Nanobody variants against a MAP kinase kinase kinase 7-like protein

The target is mitogen-activated protein kinase kinase kinase 7-like isoform X3, from the nasuta subgroup.

Target sequence: MLFEFADCGSLYSFLHESNIKITLDGKLNWMSQIAKGMEYLHDQKKVHRDLKSKNLLLCNNYRTVKICDFGTIKELTTVNTEEIGTYIYMAPEICNEGGRYTERCDVFSFGIVFWEVMSGKKPFYDSQPMAPIALQKKISDEGKRPNIDDIDKLKKFEYLYYTKLLIQKCWDNEPLNRPTMKILATILGIHDINFINYPNLLFEIDRLRNICKEDFKFPN

Starting nanobody, numbered sequentially along the chain: EVQLVESGGGVVQPGGSLRLSCAASGSMDSFIAMYWYRQAAGIERELIATIIIDDWKLYVDSVKGRFTISRDNSENTMYLQMNSLRAEDTGLYYCAAHEKRGDRLLGYWGQGTLVTVSS

This is the structural model for those sequences.
């Protein structure tokens, strides 16, 4: 069986470990692809259980996002840095005794990823250091969320307020208030269609690479 | 191709109610999203209510709990029920829609209907 080659690393690495820039429309296109992939998974009556930026792989010169680790059932391991990261995407109802994992838990995780992509920041980067369980308790019991105003750097974006509302609905404490992945794919598919029909902003990364090559012409 | 026509605007006292209608000249069966916008004098249109597909709804905070968006595909009409109206609700109300036909996305705007909330 051949594995698809992910030639651009993870979304996590792009956002937090690289200096590569992506346009707003590129970010929205990534979210549209993720939403469509999650819609497909939920239509098959499956849940992901571990949606996070480290499980989203970039390929095709950053144009394509692939969701990995489908349906893997992994018990949480004891304390480490990766365990801390996993908790920040986890829906509050899963941490409660007897909580069932549903599609709406994946939507919560999608909301965290959505914020992460739009802000370019790590979720809860501004929190005091604390044990992973303490952070998860603040998320589940006190309603702690990433700071929605961190995406205000996108002030020129005419749908910024609407995008903030959408992100907040994804991470609503009540699972049934969260939109389905079908709704998210529909909304974000509207943006994807508009991107395709307007100047090639999906090629921003490739265009910048070509501009850099032109700017550093070697005299031959 | 499809035209949207708003109706139901008028003058109403604070605390009153109005129901706006947005009639489509053709089938709404392939409409994937419909919207209400509001434009007060001297400012840009603001999106105030959205309905996605048939039943998922999103409202801005200023109208949440007071306004209800709905659609009736058998009548090719979308509605905005506006209750507990306030002076700041005065403005032109526009309906809009996105229709997806295969890979094409089509957008439509109505002409607007005036709502005046005054004593």
């Amino acid at each position: 069986m051949l594995f698809e080659f992910a030639d651009c690393g993870s979304l996590y690495s792009f956002l937090h470990e690289s200096n590569i820039k992506i346009t707003l429309d590129g970010k929205l296109n990534w979210m549209s692809q993720i939403a469509k992939g999650m819609e497909y998974l939920h239509d098959q009556k499956k849940v992901h259980r571990d949606l996070k930026s480290k499980n989203l792989l970039l390929c095709n010169n950053y144009r394509t996002v692939k969701i990995c680790d489908f349906g893997t059932i992994k018990e949480l391991t004891t304390v480490n840095t990766e365990e801390i990261g996993t908790y920040i995407y986890m829906a509050p109802e899963i941490c409660n005794e007897g909580g069932r994992y549903t599609e709406r838990c994946d939507v919560f995780s999608f909301g965290i990823v959505f914020w992460e992509v739009m802000s370019g920041k790590k979720p809860f980067y501004d929190s005091q250091p604390m044990a992973p369980i303490a952070l998860q308790k603040k998320i589940s019991d006190e309603g702690k969320r990433p700071n929605i105003d961190d995406i205000d750097k996108l002030k020129k974006f005419e749908y910024l307020y609407y995008t903030k509302l959408l992100i907040q609905k994804c991470w609503d404490n009540e699972p049934l208030n969260r939109p389905t992945m079908k709704i998210l794919a529909t909304i974000l598919g509207i943006h994807d269609i508009n991107f395709i029909n307007y100047p090639n902003l999906l090629f921003e990364i490739d265009r910048l690479r070509n501009i850099c090559k032109e700017d550093f012409k070697f005299p031959n | 191709e499809v035209q949207l026509v708003e109706s139901g605007g008028g003058v109403v006292q604070p605390g009153g109610s109005l129901r706006l209608s947005c009639a489509a000249s053709g089938s709404m069966d392939s409409f994937i999203a419909m919207y209400w916008y509001r434009q007060a004098a001297g400012i840009e249109r603001e999106l105030i209510a959205t309905i996605i597909i048939d039943d998922w709804k999103l409202y801005v905070d200023s109208v949440k709990g007071r306004f209800t968006i709905s659609r009736d595909n058998s009548e090719n009409t979308m509605y905005l029920q506006m209750n507990s109206l306030r002076a700041e609700d005065t403005g032109l109300y526009y309906c809009a829609a996105h229709e997806k036909r295969g890979d094409r996305l089509l957008g439509y705007w109505g002409q607007g209907t005036l709502v005046t909330v005054s004593s």

Nothing here is measured in the lab; the structures and the effect of each mutation are computed predictions.

The first variant, Y35V in the nanobody's CDR1, is predicted to bind worse than the start. The tyrosine only grazes target I190, yet with valine the nanobody cannot be placed reliably. So light a contact hardly explains that, and the ring may instead support neighbouring binder residues.

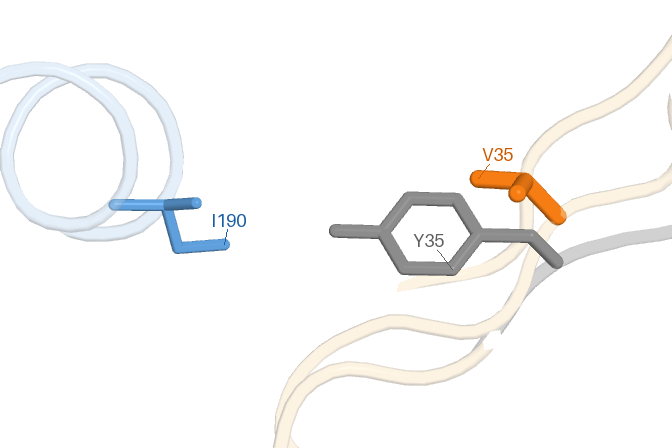
Y35V near target I190, with the old side chain in gray, the new one in orange and the target in blue. In every panel, a dashed line is a polar contact in that particular model; the text counts only contacts that most of the models share.

Y35F/I52V gives a predicted gain and becomes the current lead. F35 grazes target I190 as the tyrosine did. In CDR2, I52 lay against target I183, T186 and I187, while the shorter valine keeps only I187, and binder Y37 now meets target E158. Trimming the side chain may let the surfaces settle together, but this pair cannot apportion the credit.

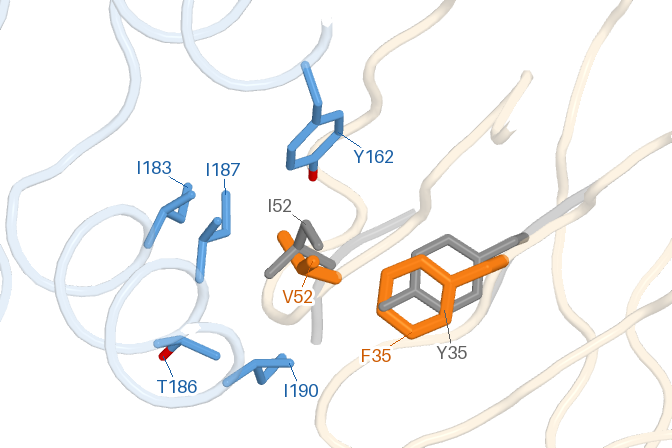
Y35F/I52V with target Y162, I183, T186, I187 and I190.

W56M/L58Y is expected to be a much weaker binder. In the current lead, W56 spreads across target L166, K169, P179, I183 and I187, and L58 rests on target Y162, L165 and K169. The variant has no dependable binding mode. Losing the broad indole, crowding position 58, or both could be responsible.

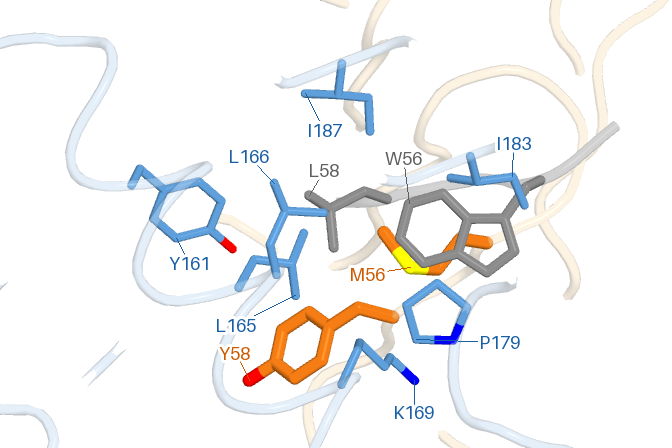
W56M/L58Y among target Y161, L165, L166, K169, P179, I183 and I187.

V52I/I53L brings a large predicted loss. Binder V52 touches target I187, and binder I53 lies along target K182, I183 and T186. Both replacements are still hydrophobic, yet the docking becomes uncertain, which suggests that shape matters against this helix.

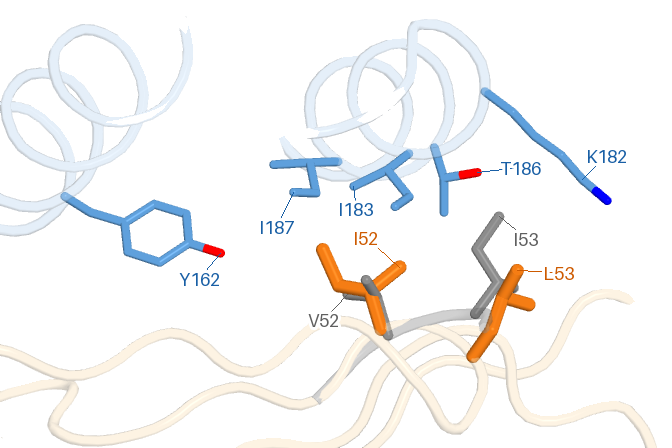
V52I/I53L laid onto the earlier pose, with target Y162, K182, I183, T186 and I187.

With H98N/D103P in CDR3, the nanobody is predicted to bind worse. Asparagine still reaches target I190, and position 103 has no lasting contact before or after. The binder shifts, bringing its V52 onto target T186 but taking its I32 off target I190 and its W56 off target L166. Either the lost ring or proline's backbone constraint could cause this.

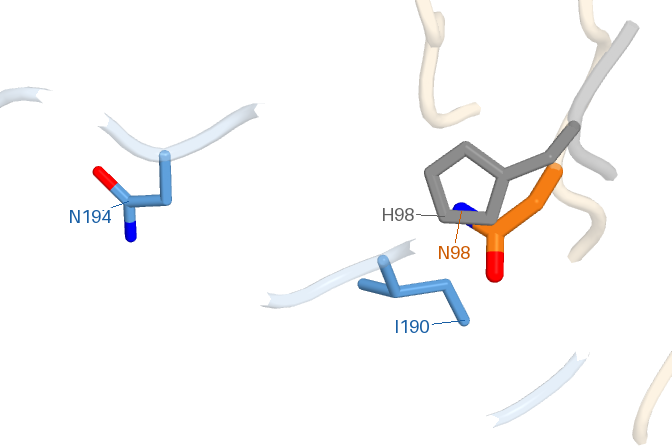
H98N beside target I190 and N194.

M34L is predicted to bind far worse. The methionine makes no persistent contact with the target, so direct contacts do not explain why the leucine variant finds no clear placement. This position usually points into the nanobody core, where it may hold CDR1 in shape.

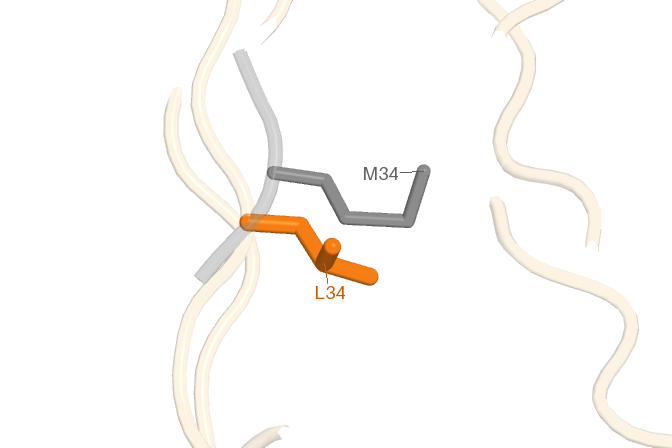
M34L, with no target residue close enough to draw.

For I53Y, the predicted loss is large. Isoleucine sits against target K182, I183 and T186, whereas tyrosine yields no trustworthy complex. A long aromatic side chain probably does not fit so close to the helix.

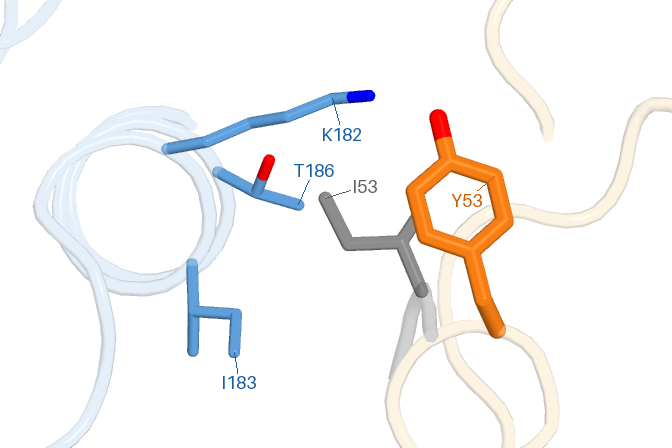
I53Y laid onto the earlier pose, with target K182, I183 and T186.

H98Y is expected to make a stronger binder and is carried forward. Both rings contact target I190, but tyrosine plausibly offers it more nonpolar surface. As the nanobody repositions, its F35 closes on target I190, its L47 meets target Y159 and its D61 hydrogen-bonds to target Y161, while its Y37 leaves target E158.

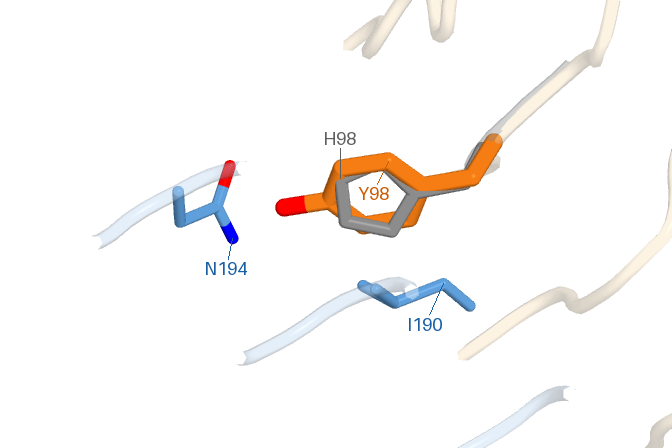
H98Y beside target I190 and N194.

L105I, in CDR3, is a predicted gain and joins the current lead. Either isomer rests on target I190. The binder moves, giving up close packing of its F35 with target I190 and its D61 with target Y161, so the contacts offer no clear reason for the improvement.

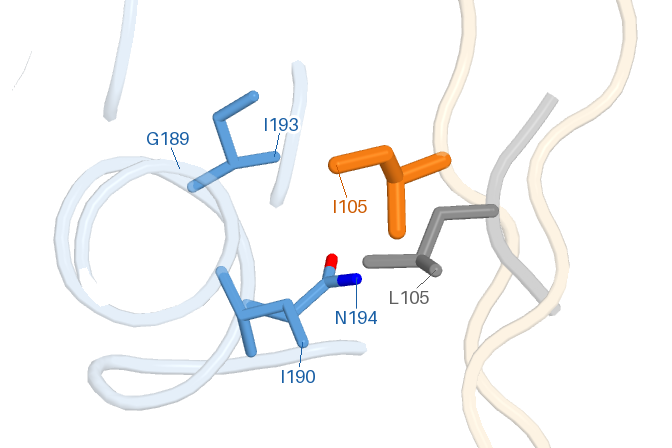
L105I with target G189, I190, I193 and N194.

Y98V is predicted to bind worse. Valine keeps target I190 and even adds target F195, but in the altered pose binder I105 loses I190 and binder R45 loses its salt bridge to target E158. An extra local contact apparently does not repay those losses.

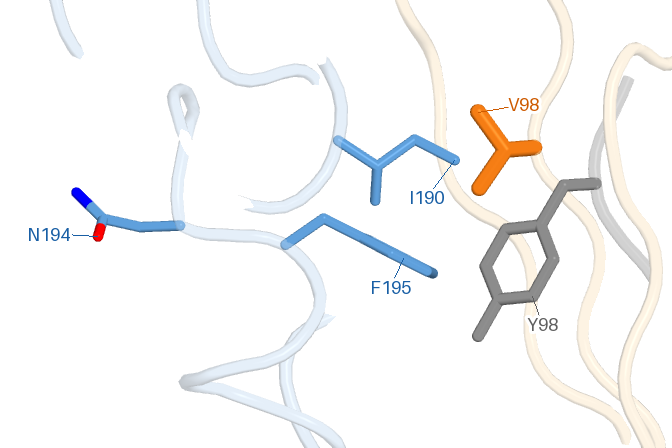
Y98V with target I190, N194 and F195.

V52I alone produces a large predicted loss. In the current lead, valine nestles against target I183, T186 and I187, and one more carbon leaves the complex poorly defined. Isoleucine did dock in the starting design, so the fit seems to depend on its surroundings, but this supports I52V as a contributor to the earlier paired gain.

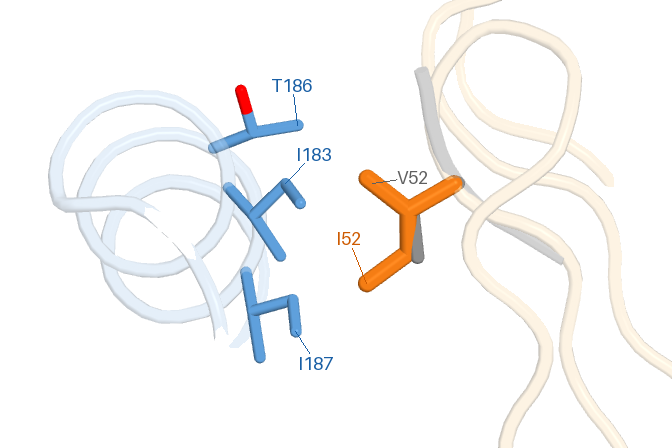
V52I laid onto the earlier pose, with target I183, T186 and I187.

The reversion Y98H is expected to be a weaker binder. Histidine still touches target I190, but the hydrogen bond from binder Y37 to target Y159 disappears, as does the salt bridge from binder R45 to target E158. The larger ring may help set an orientation that brings the framework to this target loop.

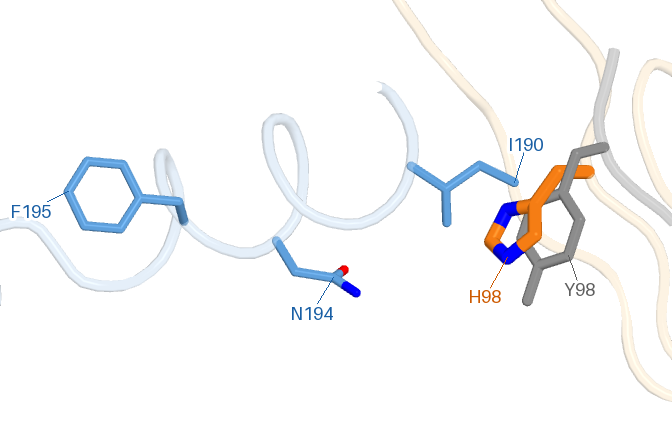
Y98H with target I190, N194 and F195.

G107H leaves predicted binding about the same and is not kept. Neither residue has a steady partner on the target. The nanobody shifts, and its Y37, R45 and D61 lose their polar links to target Y159, E158 and Y161, respectively, so those links appear not to be indispensable.

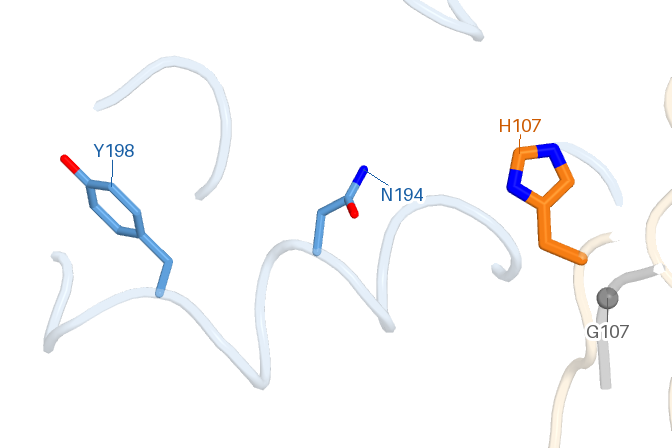
G107H near target N194 and Y198.

T50F, in CDR2, makes little difference to predicted binding, and threonine stays. Phenylalanine keeps contact with target Y162 but trades the hydrogen bond to it for a contact with target I187. In the adjusted pose binder F35 gains target I190, while binder Y37 loses its hydrogen bond and binder L58 and V60 part from target Y162 and L165, respectively. The changes may simply cancel.

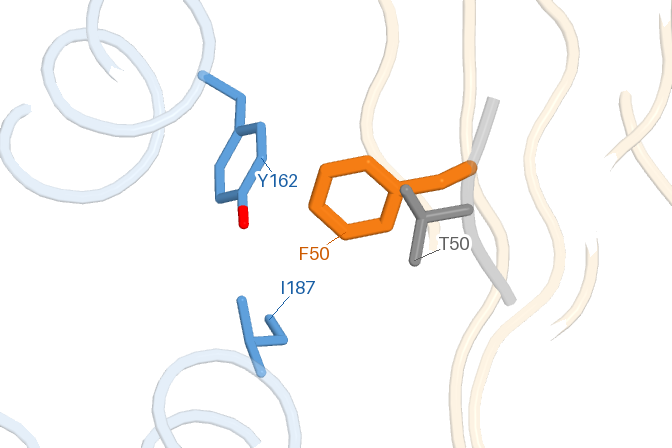
T50F with target Y162 and I187.

I32Q is predicted to bind much worse. Isoleucine in this CDR1 position leans on target T186, which glutamine only brushes. The binder resettles, with its F35 reaching target I190 and its Y98 reaching target T186 and G189, but its I105 comes off I190. A flexible polar side chain seems a poor partner for the threonine's methyl group.

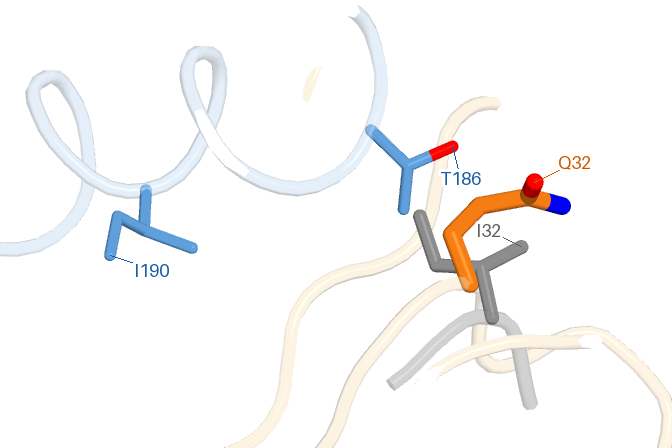
I32Q beside target T186 and I190.

On its own, L58Y is a large predicted loss. Leucine fits among target Y162, L165 and K169, and with tyrosine no convincing arrangement emerges, probably because the ring is too bulky. This mutation could account for the earlier W56M/L58Y result, leaving the effect of W56M unknown.

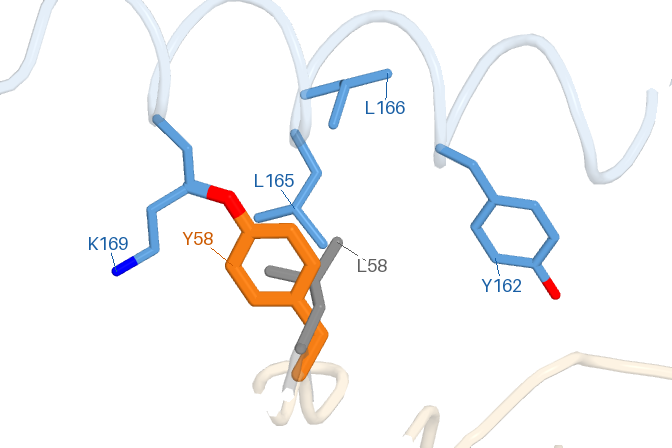
L58Y among target Y162, L165, L166 and K169.

G107Y is expected to be a far weaker binder. Like glycine, tyrosine makes no lasting target contact, but the nanobody moves and its Y37, R45 and T50 lose polar links to target Y159, E158 and Y162. Histidine lost the first two without penalty, so the contacts explain this only partly; the larger ring may disturb CDR3 more.

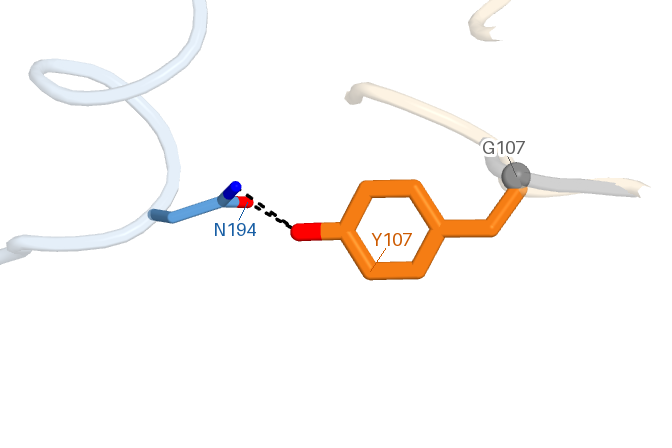
G107Y near target N194, with the old binder laid onto the new pose.

I32V is predicted to bind better and is kept. Valine preserves the contact with target T186, while binder L58 adds target L166 and binder D61 comes up against target Y161. A smaller side chain that is still nonpolar may let the rest of the interface seat more closely.

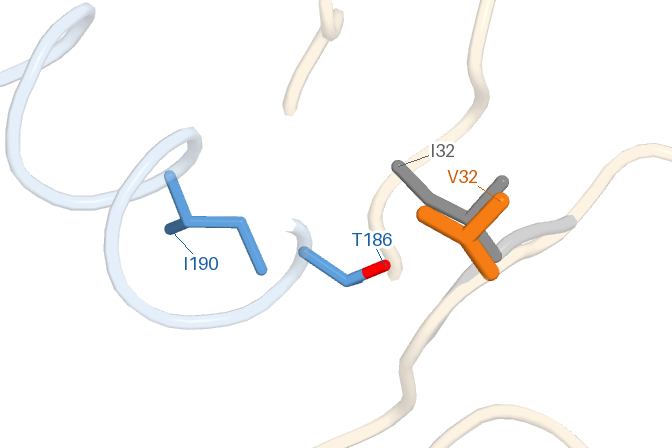
I32V beside target T186 and I190.

The best design overall is I32V/Y35F/I52V/H98Y/L105I. It is predicted to bind far better than the start, with a confidently modelled interface.

Final sequence: EVQLVESGGGVVQPGGSLRLSCAASGSMDSFVAMFWYRQAAGIERELIATIVIDDWKLYVDSVKGRFTISRDNSENTMYLQMNSLRAEDTGLYYCAAYEKRGDRILGYWGQGTLVTVSS

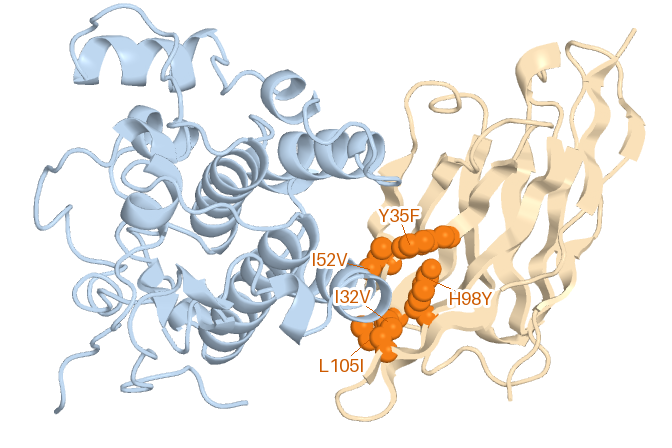
The final complex, with the target in pale blue, the binder in pale orange and side chains that differ from the start as orange spheres.

The predictions favor a closely fitted, mostly nonpolar surface against this target's helices. On the binder, that means valine at 32 and 52 and isoleucine at 53, facing target K182, I183, T186 and I187. Binder W56 spans two helices, though it is never mutated alone, and binder L58 covers target Y162, L165, L166 and K169. Around target I190, the preferred binder residues are an aromatic at 35, tyrosine at 98 and isoleucine at 105. Binder Y37, R45, T50 and D61 add polar links to target Y159, E158, Y162 and Y161, each of which is absent from some variant with little predicted change.

The predictions disfavor extra bulk at binder positions 52, 53 and 58, glutamine at 32, valine at 35 and smaller residues at 98. They also argue for keeping M34 and avoiding tyrosine at 107, although neither position steadily touches the target.